A minibinder against a cell wall hydrolase of spore germination

The binder covered a surface rich in tryptophan, proline and histidine, much of it on loops, with charged residues among the rings. This surface belonged to the target, a cell wall hydrolase involved in spore germination. All structures and binding effects described here were predicted by computation, and none was measured in a laboratory.

Target sequence: MSRRKSRWHNACVALAAMAEAEVPVTAPASPPPPPPKPPAPTAPAPPPSDEAVDILARTIWGEARGEPVRGKEAVACVVLNRVARSLDRPGGYWWGGSVVEVCHKPWQFSCWNEGDPNRAKLLKVTPRDPAFAACLRIARRALAGRLPDPTAGATHYHARGIHPPWAWRLIPCAEIGRHLFYNDVE

Starting binder, 69 residues: MKSPEEIAYEIQKKYVKKFDEAIEEAEKKGYSEEKLAKKKDKLYEEFKKEMYKEFGDDYKQYLYDINIK

Here is the predicted structure of the unmutated complex.
Amino acid sequence: MSRRKSRWHNACVALAAMAEAEVPVTAPASPPPPPPKPPAPTAPAPPPSDEAVDILARTIWGEARGEPVRGKEAVACVVLNRVARSLDRPGGYWWGGSVVEVCHKPWQFSCWNEGDPNRAKLLKVTPRDPAFAACLRIARRALAGRLPDPTAGATHYHARGIHPPWAWRLIPCAEIGRHLFYNDVE
Amino acid sequence: MKSPEEIAYEIQKKYVKKFDEAIEEAEKKGYSEEKLAKKKDKLYEEFKKEMYKEFGDDYKQYLYDINIK
């Protein structure tokens, strides 16, 4: 089993925060009181940036706003899988070592290209848009490490009916909505 | 003027079009799947040569997965 393939399959899991569900399922039926307010913050470790959440959510929206929830989750995982491969490789990968870098890598996600007709919509969209609100929730789960990867470690995808040369003779590892996903491009 | 990323995108877009043309020709002329695959193999080798000519040993880092719509 290739060391590369094993690391890539674990990408979303490897980024999993140690956040766990702490609330037990209990009877009796009385709801518990709300938990006490947290104490005033001490200097905690920095949280995932609001910029990373925003940029990932906009990337998902630009690439997959018309896709089912699982298709939006798949695009989020492609971004995370690219970050994970970069962190596992000495010297990194050309596509960047952070969510923001991967999303903004020129010409990788066309919705960010200057001159793309969807770029203005991408920059204006707000959480009033239900698809974007879903993308925000997915982005937060992804960056918290709580998003299972439906793509088996994919780093590449294309729309059905498009034939990029890099996909020739490859077998997709997942097909979700209108997208075909690949975890063995090299 | 053009960045390496834009040049790589343009080469990839050119070969997406060449793959589409091969598929259309195969449908028109009734080519077997094997004959179409050989044509795509040749196009893929041409794509790699063009990428290598432009970027040398680093060409693989410019194999972009653009979702072309």
């Amino acid at each position: 089993m290739s060391r590369r393939k094993s690391r890539w399959h674990n990408a979303c899991v490897a980024l999993a925060a140690m956040a766990e569900a702490e609330v037990p399922v209990t009877a009796p039926a009385s709801p518990p009181p709300p938990p006490p307010k947290p104490p005033a913050p001490t200097a905690p470790a920095p949280p995932p940036s609001d910029e990373a959440v925003d940029i990932l959510a906009r990337t998902i929206w630009g690439e997959a706003r018309g896709e089912p929830v699982r298709g939006k989750e798949a695009v989020a995982c492609v971004v995370l899988n690219r970050v994970a491969r970069s962190l596992d490789r000495p010297g990194g990968y050309w596509w960047g070592g952070s969510v923001v870098e991967v999303c903004h890598k020129p010409w990788q996600f066309s919705c960010w290209n200057e001159g793309d007709p969807n770029r203005a919509k991408l920059l204006k969209v707000t959480p009033r848009d239900p698809a974007f609100a879903a993308c925000l929730r997915i982005a937060r789960r992804a960056l918290a490490g709580r998003l299972p990867d439906p793509t088996a470690g994919a780093t590449h995808y294309h729309a059905r009916g498009i034939h990029p040369p890099w996909a020739w003779r490859l077998i997709p590892c997942a097909e979700i909505g209108r997208h075909l996903f690949y975890n063995d491009v090299e | 003027m053009k960045s390496p990323e834009e040049i790589a995108y343009e080469i990839q877009k050119k070969y997406v079009k060449k793959f589409d043309e091969a598929i259309e020709e195969a449908e028109k002329k009734g080519y077997s799947e094997e004959k179409l695959a050989k044509k795509k193999d040749k196009l893929y080798e041409e794509f790699k040569k063009e990428m290598y000519k432009e970027f040398g040993d680093d060409y693989k880092q410019y194999l972009y997965d653009i979702n072309i719509k």

The binder's first helix lay against the target's Trp107 and its stretch from His163 to Trp168. The second helix met the target's Pro165, Trp168 and Arg169, while the third helix and the loop after it reached the target's Trp94, His156 and Tyr157. Each trial made substitutions in the best binder so far, called the template.

1. Glu5 to Tyr, Asp20 to His and Phe47 to Tyr rendered the binder less potent in predicted binding. In the first helix, position 5 lost its salt bridge to the target's Lys105, and position 20 exchanged a hydrogen bond to the target's His163 for contact with its Leu15 and Ala16. Tyr47, in the second helix, still rested on the target's Pro165. The binder also shifted, and the lost polar pairings may have contributed to the decline. The starting design remained the template.

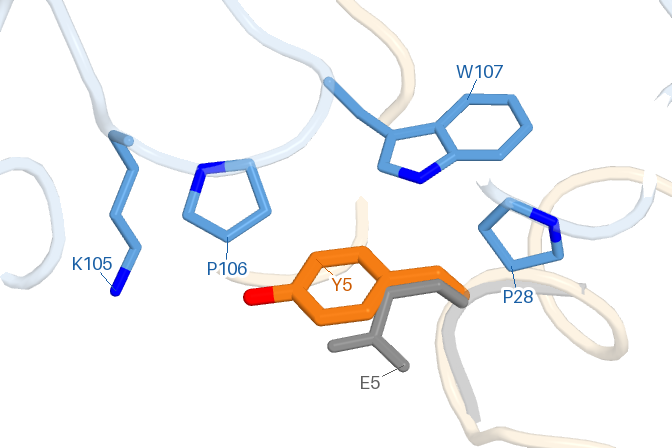
Glu5 to Tyr beside the target's Pro28, Lys105, Pro106 and Trp107, with the old side chain gray, the new one orange and target residues blue. Here and below, any dashes link polar atoms that lie close in one sampled model; the text goes by what most predictions agree on, which may be fewer bonds.

2. Asp65 to Ile, compared with the template, was predicted to reduce affinity for the target. This loop aspartate had formed a salt bridge with the target's Arg82 and leaned on its His156, whereas isoleucine only grazed them. A charge pair was apparently given up without useful hydrophobic packing in return, and the substitution was dropped.

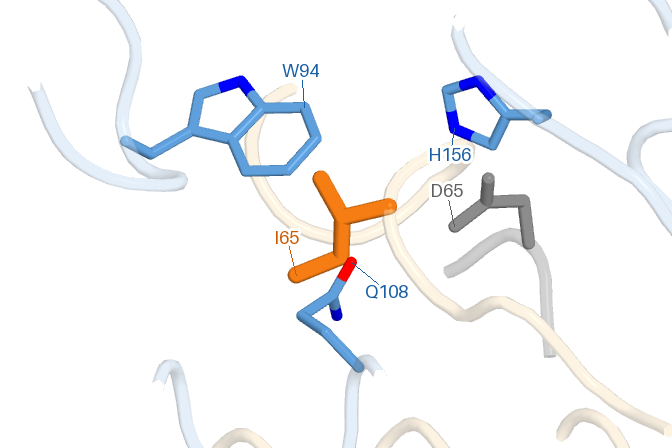
Asp65 to Ile near the target's Trp94, Gln108 and His156, with the old binder overlaid on the new pose.

3. In the presence of Tyr64 to Lys and Ile66 to Trp, predicted binding appeared greatly diminished. In the binder's loop, Tyr64 had packed against the target's Trp94 and Gln108, while Ile66 had made only glancing contact. The variant could not be placed reliably, so either the lost ring or the added bulk could have been responsible. Neither was kept.

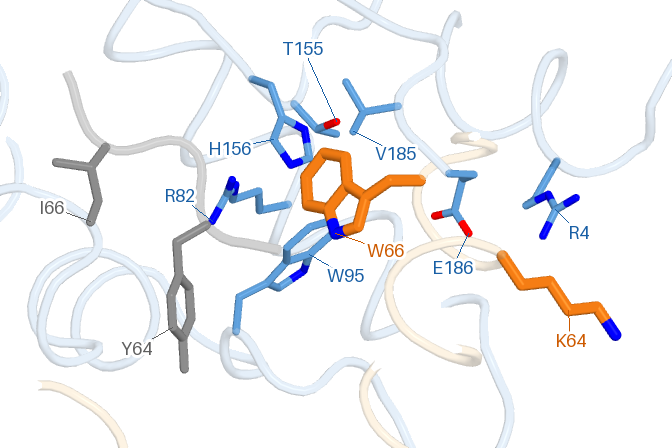
Tyr64 to Lys and Ile66 to Trp overlaid on the earlier pose, near target residues including Arg82, Trp95 and His156.

4. Relative to the template, Lys40 to Val, Asp41 to Leu and Leu63 to Tyr did not appreciably alter the computed association with the target. In the second helix, Val40 still touched the target's Trp168, but Leu41 lost the aspartate's hydrogen bond to that residue and its salt bridge to the target's Arg169. The binder shifted, and Tyr63 in its loop settled against the target's Trp166. Gains may have offset losses, and the template stood.

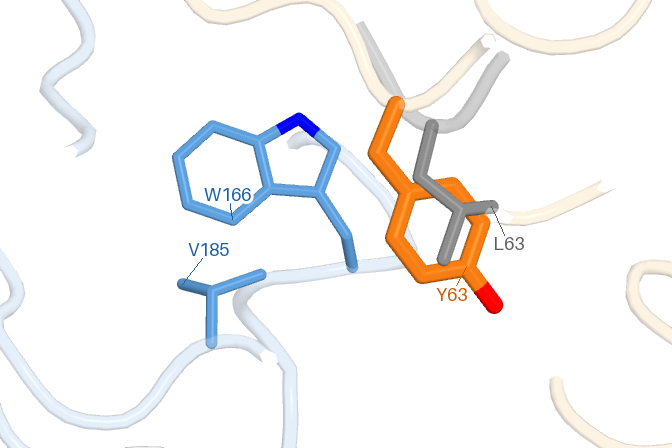
Leu63 to Tyr beside the target's Trp166 and Val185, with the old binder overlaid on the new pose.

5. Tyr9 to Ala rendered the binder less potent at binding the target in the model. Both side chains reached the target's Trp107 from the first helix, but a methyl group covers much less of an indole than an aromatic ring does. The smaller buried surface probably explained the result, and Tyr9 stayed.

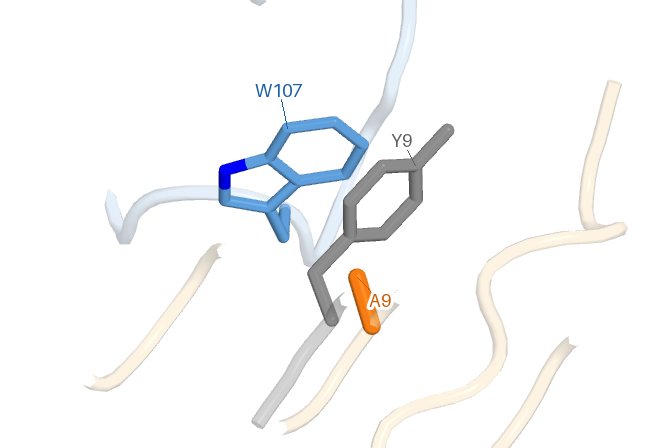
Tyr9 to Ala against the target's Trp107.

6. Lys40 to Leu with Asp65 to Ile, compared with the template, was predicted to enhance affinity. Leu40 kept the lysine's contact with the target's Trp168 and added its Trp8, while the binder's first helix gained contacts with the target's Arg7 and Trp8. Ile65 again gave up the salt bridge. Because Asp65 to Ile alone had been unfavorable, the gain most likely came from leucine, whose uncharged side chain suited two tryptophan neighbors. Both substitutions entered the template.

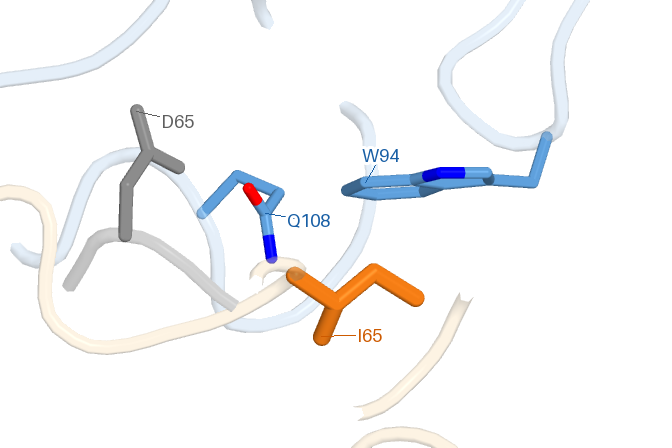
Asp65 to Ile near the target's Trp94 and Gln108, with the old binder overlaid on the new pose.

7. In the presence of Phe19 to Ile, Leu40 to Pro and Ile65 to Lys, modelled binding appeared sharply diminished. Phe19 had reached from the first helix to the target's Trp8, His163, Pro165 and Trp168, sharing both tryptophans with Leu40, while Ile65 had hardly engaged the target. No dependable binding arrangement emerged. Removing a central ring and putting proline in a helix were both plausible causes, and the variant was discarded.

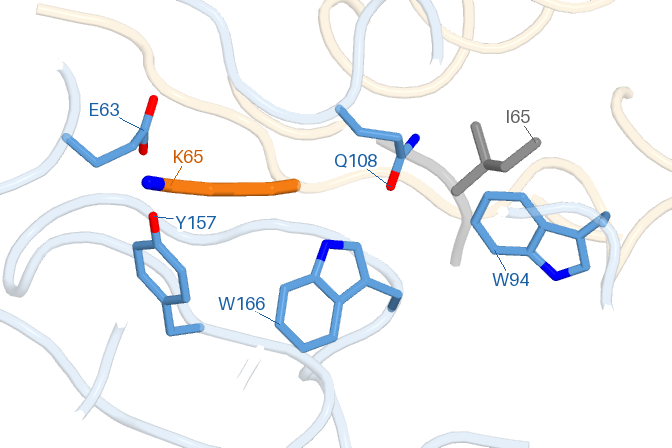
Ile65 to Lys overlaid on the earlier pose, with the target's Glu63, Trp94, Gln108, Tyr157 and Trp166.

8. Relative to the template, Leu40 to Pro, Asp41 to Gln and Ile68 to Thr greatly weakened the predicted association. Pro40 touched the target's Leu15 in place of its Trp8 and Trp168, and Gln41 lacked the salt bridge to its Arg169. In the loop, Thr68 gained a hydrogen bond to the target's Glu63. Proline cannot donate a backbone hydrogen bond and may have disturbed the second helix, although it was never tested alone. The template was retained.

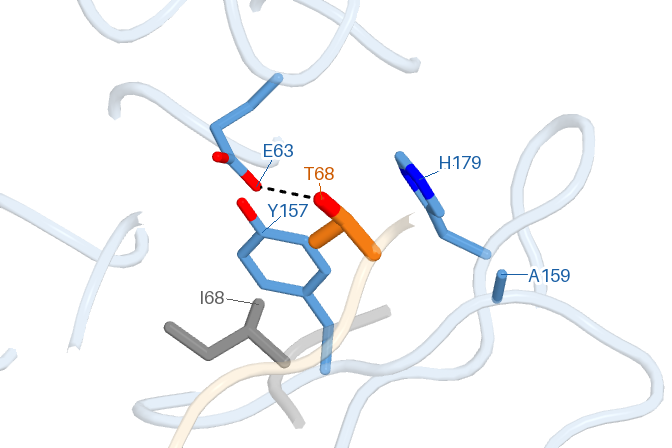
Ile68 to Thr near the target's Glu63, Tyr157, Ala159 and His179, with the old binder overlaid on the new pose.

9. Leu40 to Trp and Glu45 to Tyr rendered the binder less potent in computed binding. Trp40 kept the target's Trp168 but exchanged its Trp8 for His9, Cys12 and His163 as the binder shifted. Further along the second helix, Tyr45 lost the glutamate's salt bridge to the target's Arg169 and found no lasting partner. Excess bulk or the missing charge may have outweighed the new contacts, and neither substitution was adopted.

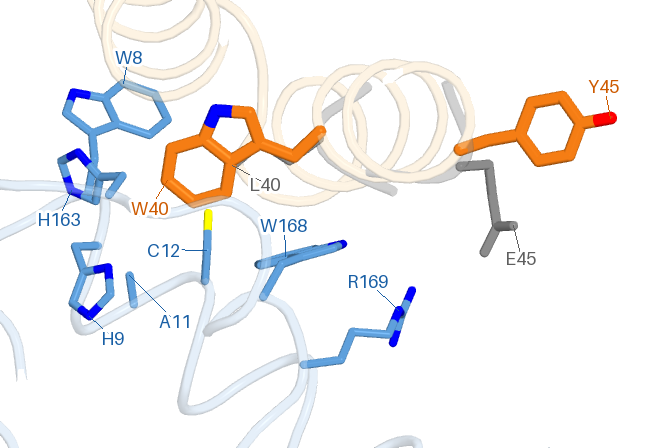
Leu40 to Trp and Glu45 to Tyr among target residues including Trp8, His163, Trp168 and Arg169.

10. Asp41 to Leu, compared with the template, was predicted to reduce affinity severely. Aspartate had paired with the target's Arg169, and with leucine the binder had no reliable placement. This single substitution suggested that the salt bridge anchored the template. The same change had been tolerated alongside others in trial 4, so its cost seemed to depend on the surrounding sequence. Asp41 stayed.

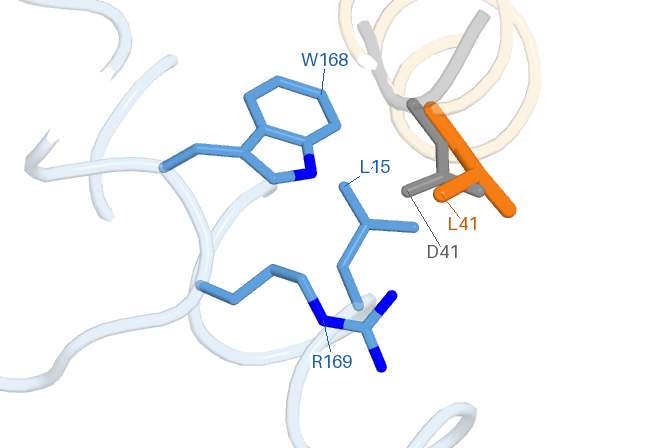
Asp41 to Leu beside the target's Leu15, Trp168 and Arg169.

11. In the presence of Val16 to Leu and Phe47 to Met, predicted binding appeared diminished. In the first helix, Leu16 pressed against the target's Ile162, which valine had only brushed, but the binder's Phe19 lost the target's His163. Met47 still met the target's Pro165. A flexible chain may have covered proline less well than a flat ring, or leucine may have displaced its neighbors. The template did not change.

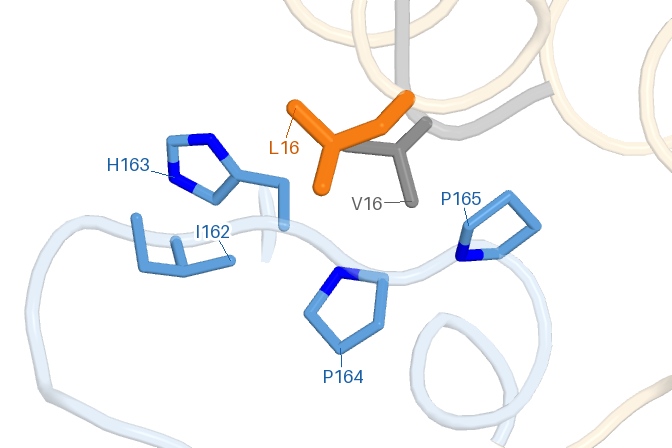
Val16 to Leu beside the target's Ile162, His163, Pro164 and Pro165.

12. Relative to the template, Tyr44 to His, Phe47 to Trp and Gln61 to Lys strengthened the modelled association. In the second helix, His44 kept the tyrosine's contact with the target's Trp168 and formed a hydrogen bond to the backbone of its Pro165. Trp47 extended the phenylalanine's coverage from the target's Pro165 to its Trp166. In the third helix, Lys61 stayed against the target's Trp94 and added a backbone hydrogen bond. Any of these could have helped, despite the loss of the salt bridge from the binder's Glu45. All three were carried forward.

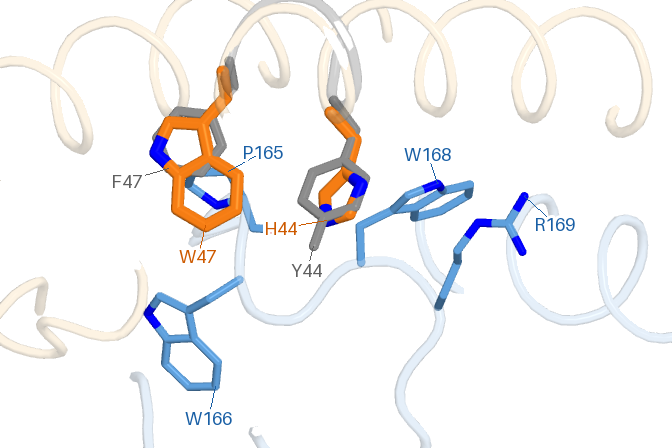
Tyr44 to His and Phe47 to Trp with the target's Pro165, Trp166, Trp168 and Arg169.

13. Val16 to Thr, Glu33 to Leu and Lys69 to Arg left the binder about as potent as the template in predicted binding. Thr16 kept the target's Pro164 and added its His163. In the second helix, Leu33 traded a salt bridge with the target's Arg7 for packing against its Ala11, while the terminal Arg69, like the lysine, scarcely touched the target. These exchanges seemed to balance, and none was kept.

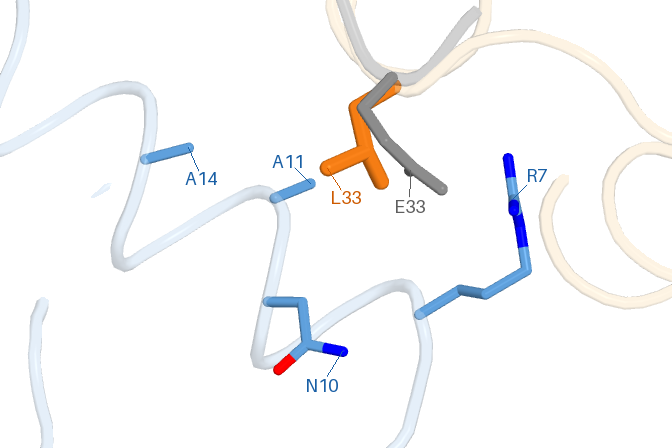
Glu33 to Leu near the target's Arg7, Asn10, Ala11 and Ala14.

14. Glu6 to Arg, Val16 to Ala and Phe19 to Glu, compared with the template, were predicted to reduce affinity greatly. All lay in the first helix, where Glu6 had touched the target's Trp107, Val16 its Pro164, and Phe19 its His163, Pro165 and Trp168. The variant's position on the target was uncertain. Burying a carboxylate among those rings would probably have been costly, but the three effects could not be separated. The template stood.

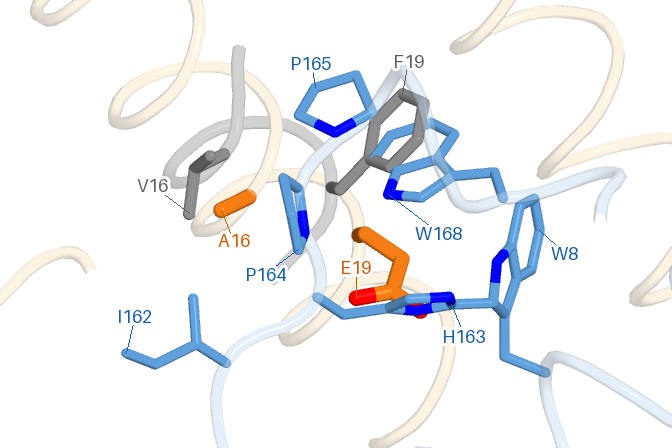
Phe19 to Glu and Val16 to Ala among target residues including His163, Pro164, Pro165 and Trp168.

15. In the presence of Ile65 to Ser, computed binding appeared enhanced. Isoleucine had by now made a backbone hydrogen bond to the target's Trp166, whereas serine lay against the target's Tyr157 and hydrogen bonded to its backbone. The binder's Ile68 also reached the target's His179, although its Glu33 lost the target's Arg7. A small polar side chain apparently suited this backbone better than a branched hydrocarbon, consistent with aspartate's advantage over isoleucine in trial 2. Ser65 was kept.

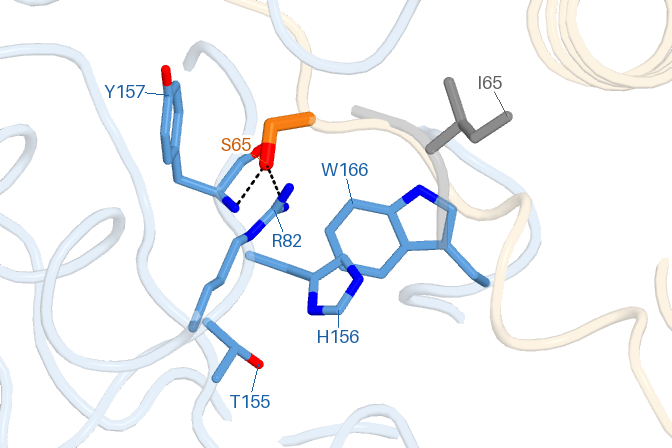
Ile65 to Ser near the target's Arg82, Thr155, His156, Tyr157 and Trp166, with the old binder overlaid on the new pose.

The design from trial 15 was the best overall, and its predicted binding was far better than that of the starting binder. It carried Lys40 to Leu, Tyr44 to His, Phe47 to Trp, Gln61 to Lys and Asp65 to Ser.

Final binder: MKSPEEIAYEIQKKYVKKFDEAIEEAEKKGYSEEKLAKKLDKLHEEWKKEMYKEFGDDYKKYLYSINIK

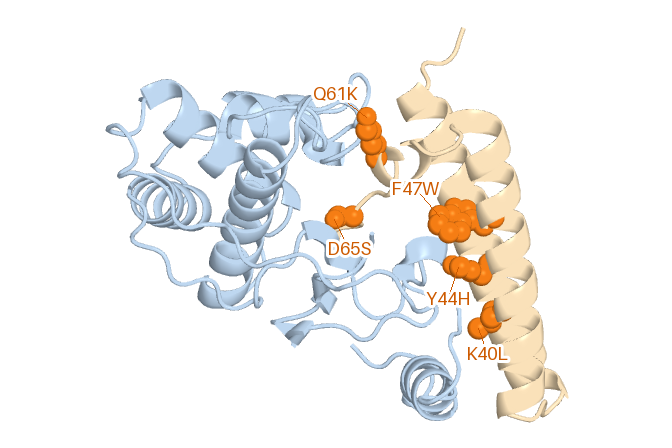
The final complex, with the target pale blue, the binder pale orange and the side chains that differ from the start as orange spheres.

The predictions favored a binder that covered the target's rings with aromatic and aliphatic side chains. Tyr9 lay on the target's Trp107, Phe19 on its His163, Pro165 and Trp168, and a medium-sized hydrophobic residue, Leu40, on its Trp168. His44, Trp47 and Lys61 were favored as a group. Around this packing, the predictions preferred specific polar partners: an acid at binder position 41 for the target's Arg169, and a small hydrogen-bonding residue at position 65 for the backbone of the target's Tyr157. They disfavored alanine at position 9 and, as lone substitutions, hydrocarbons in place of the aspartates at 41 and 65. On the less direct evidence of combined substitutions, they also argued against proline or tryptophan at position 40 and against removing the binder's rings at 19, 47 and 64.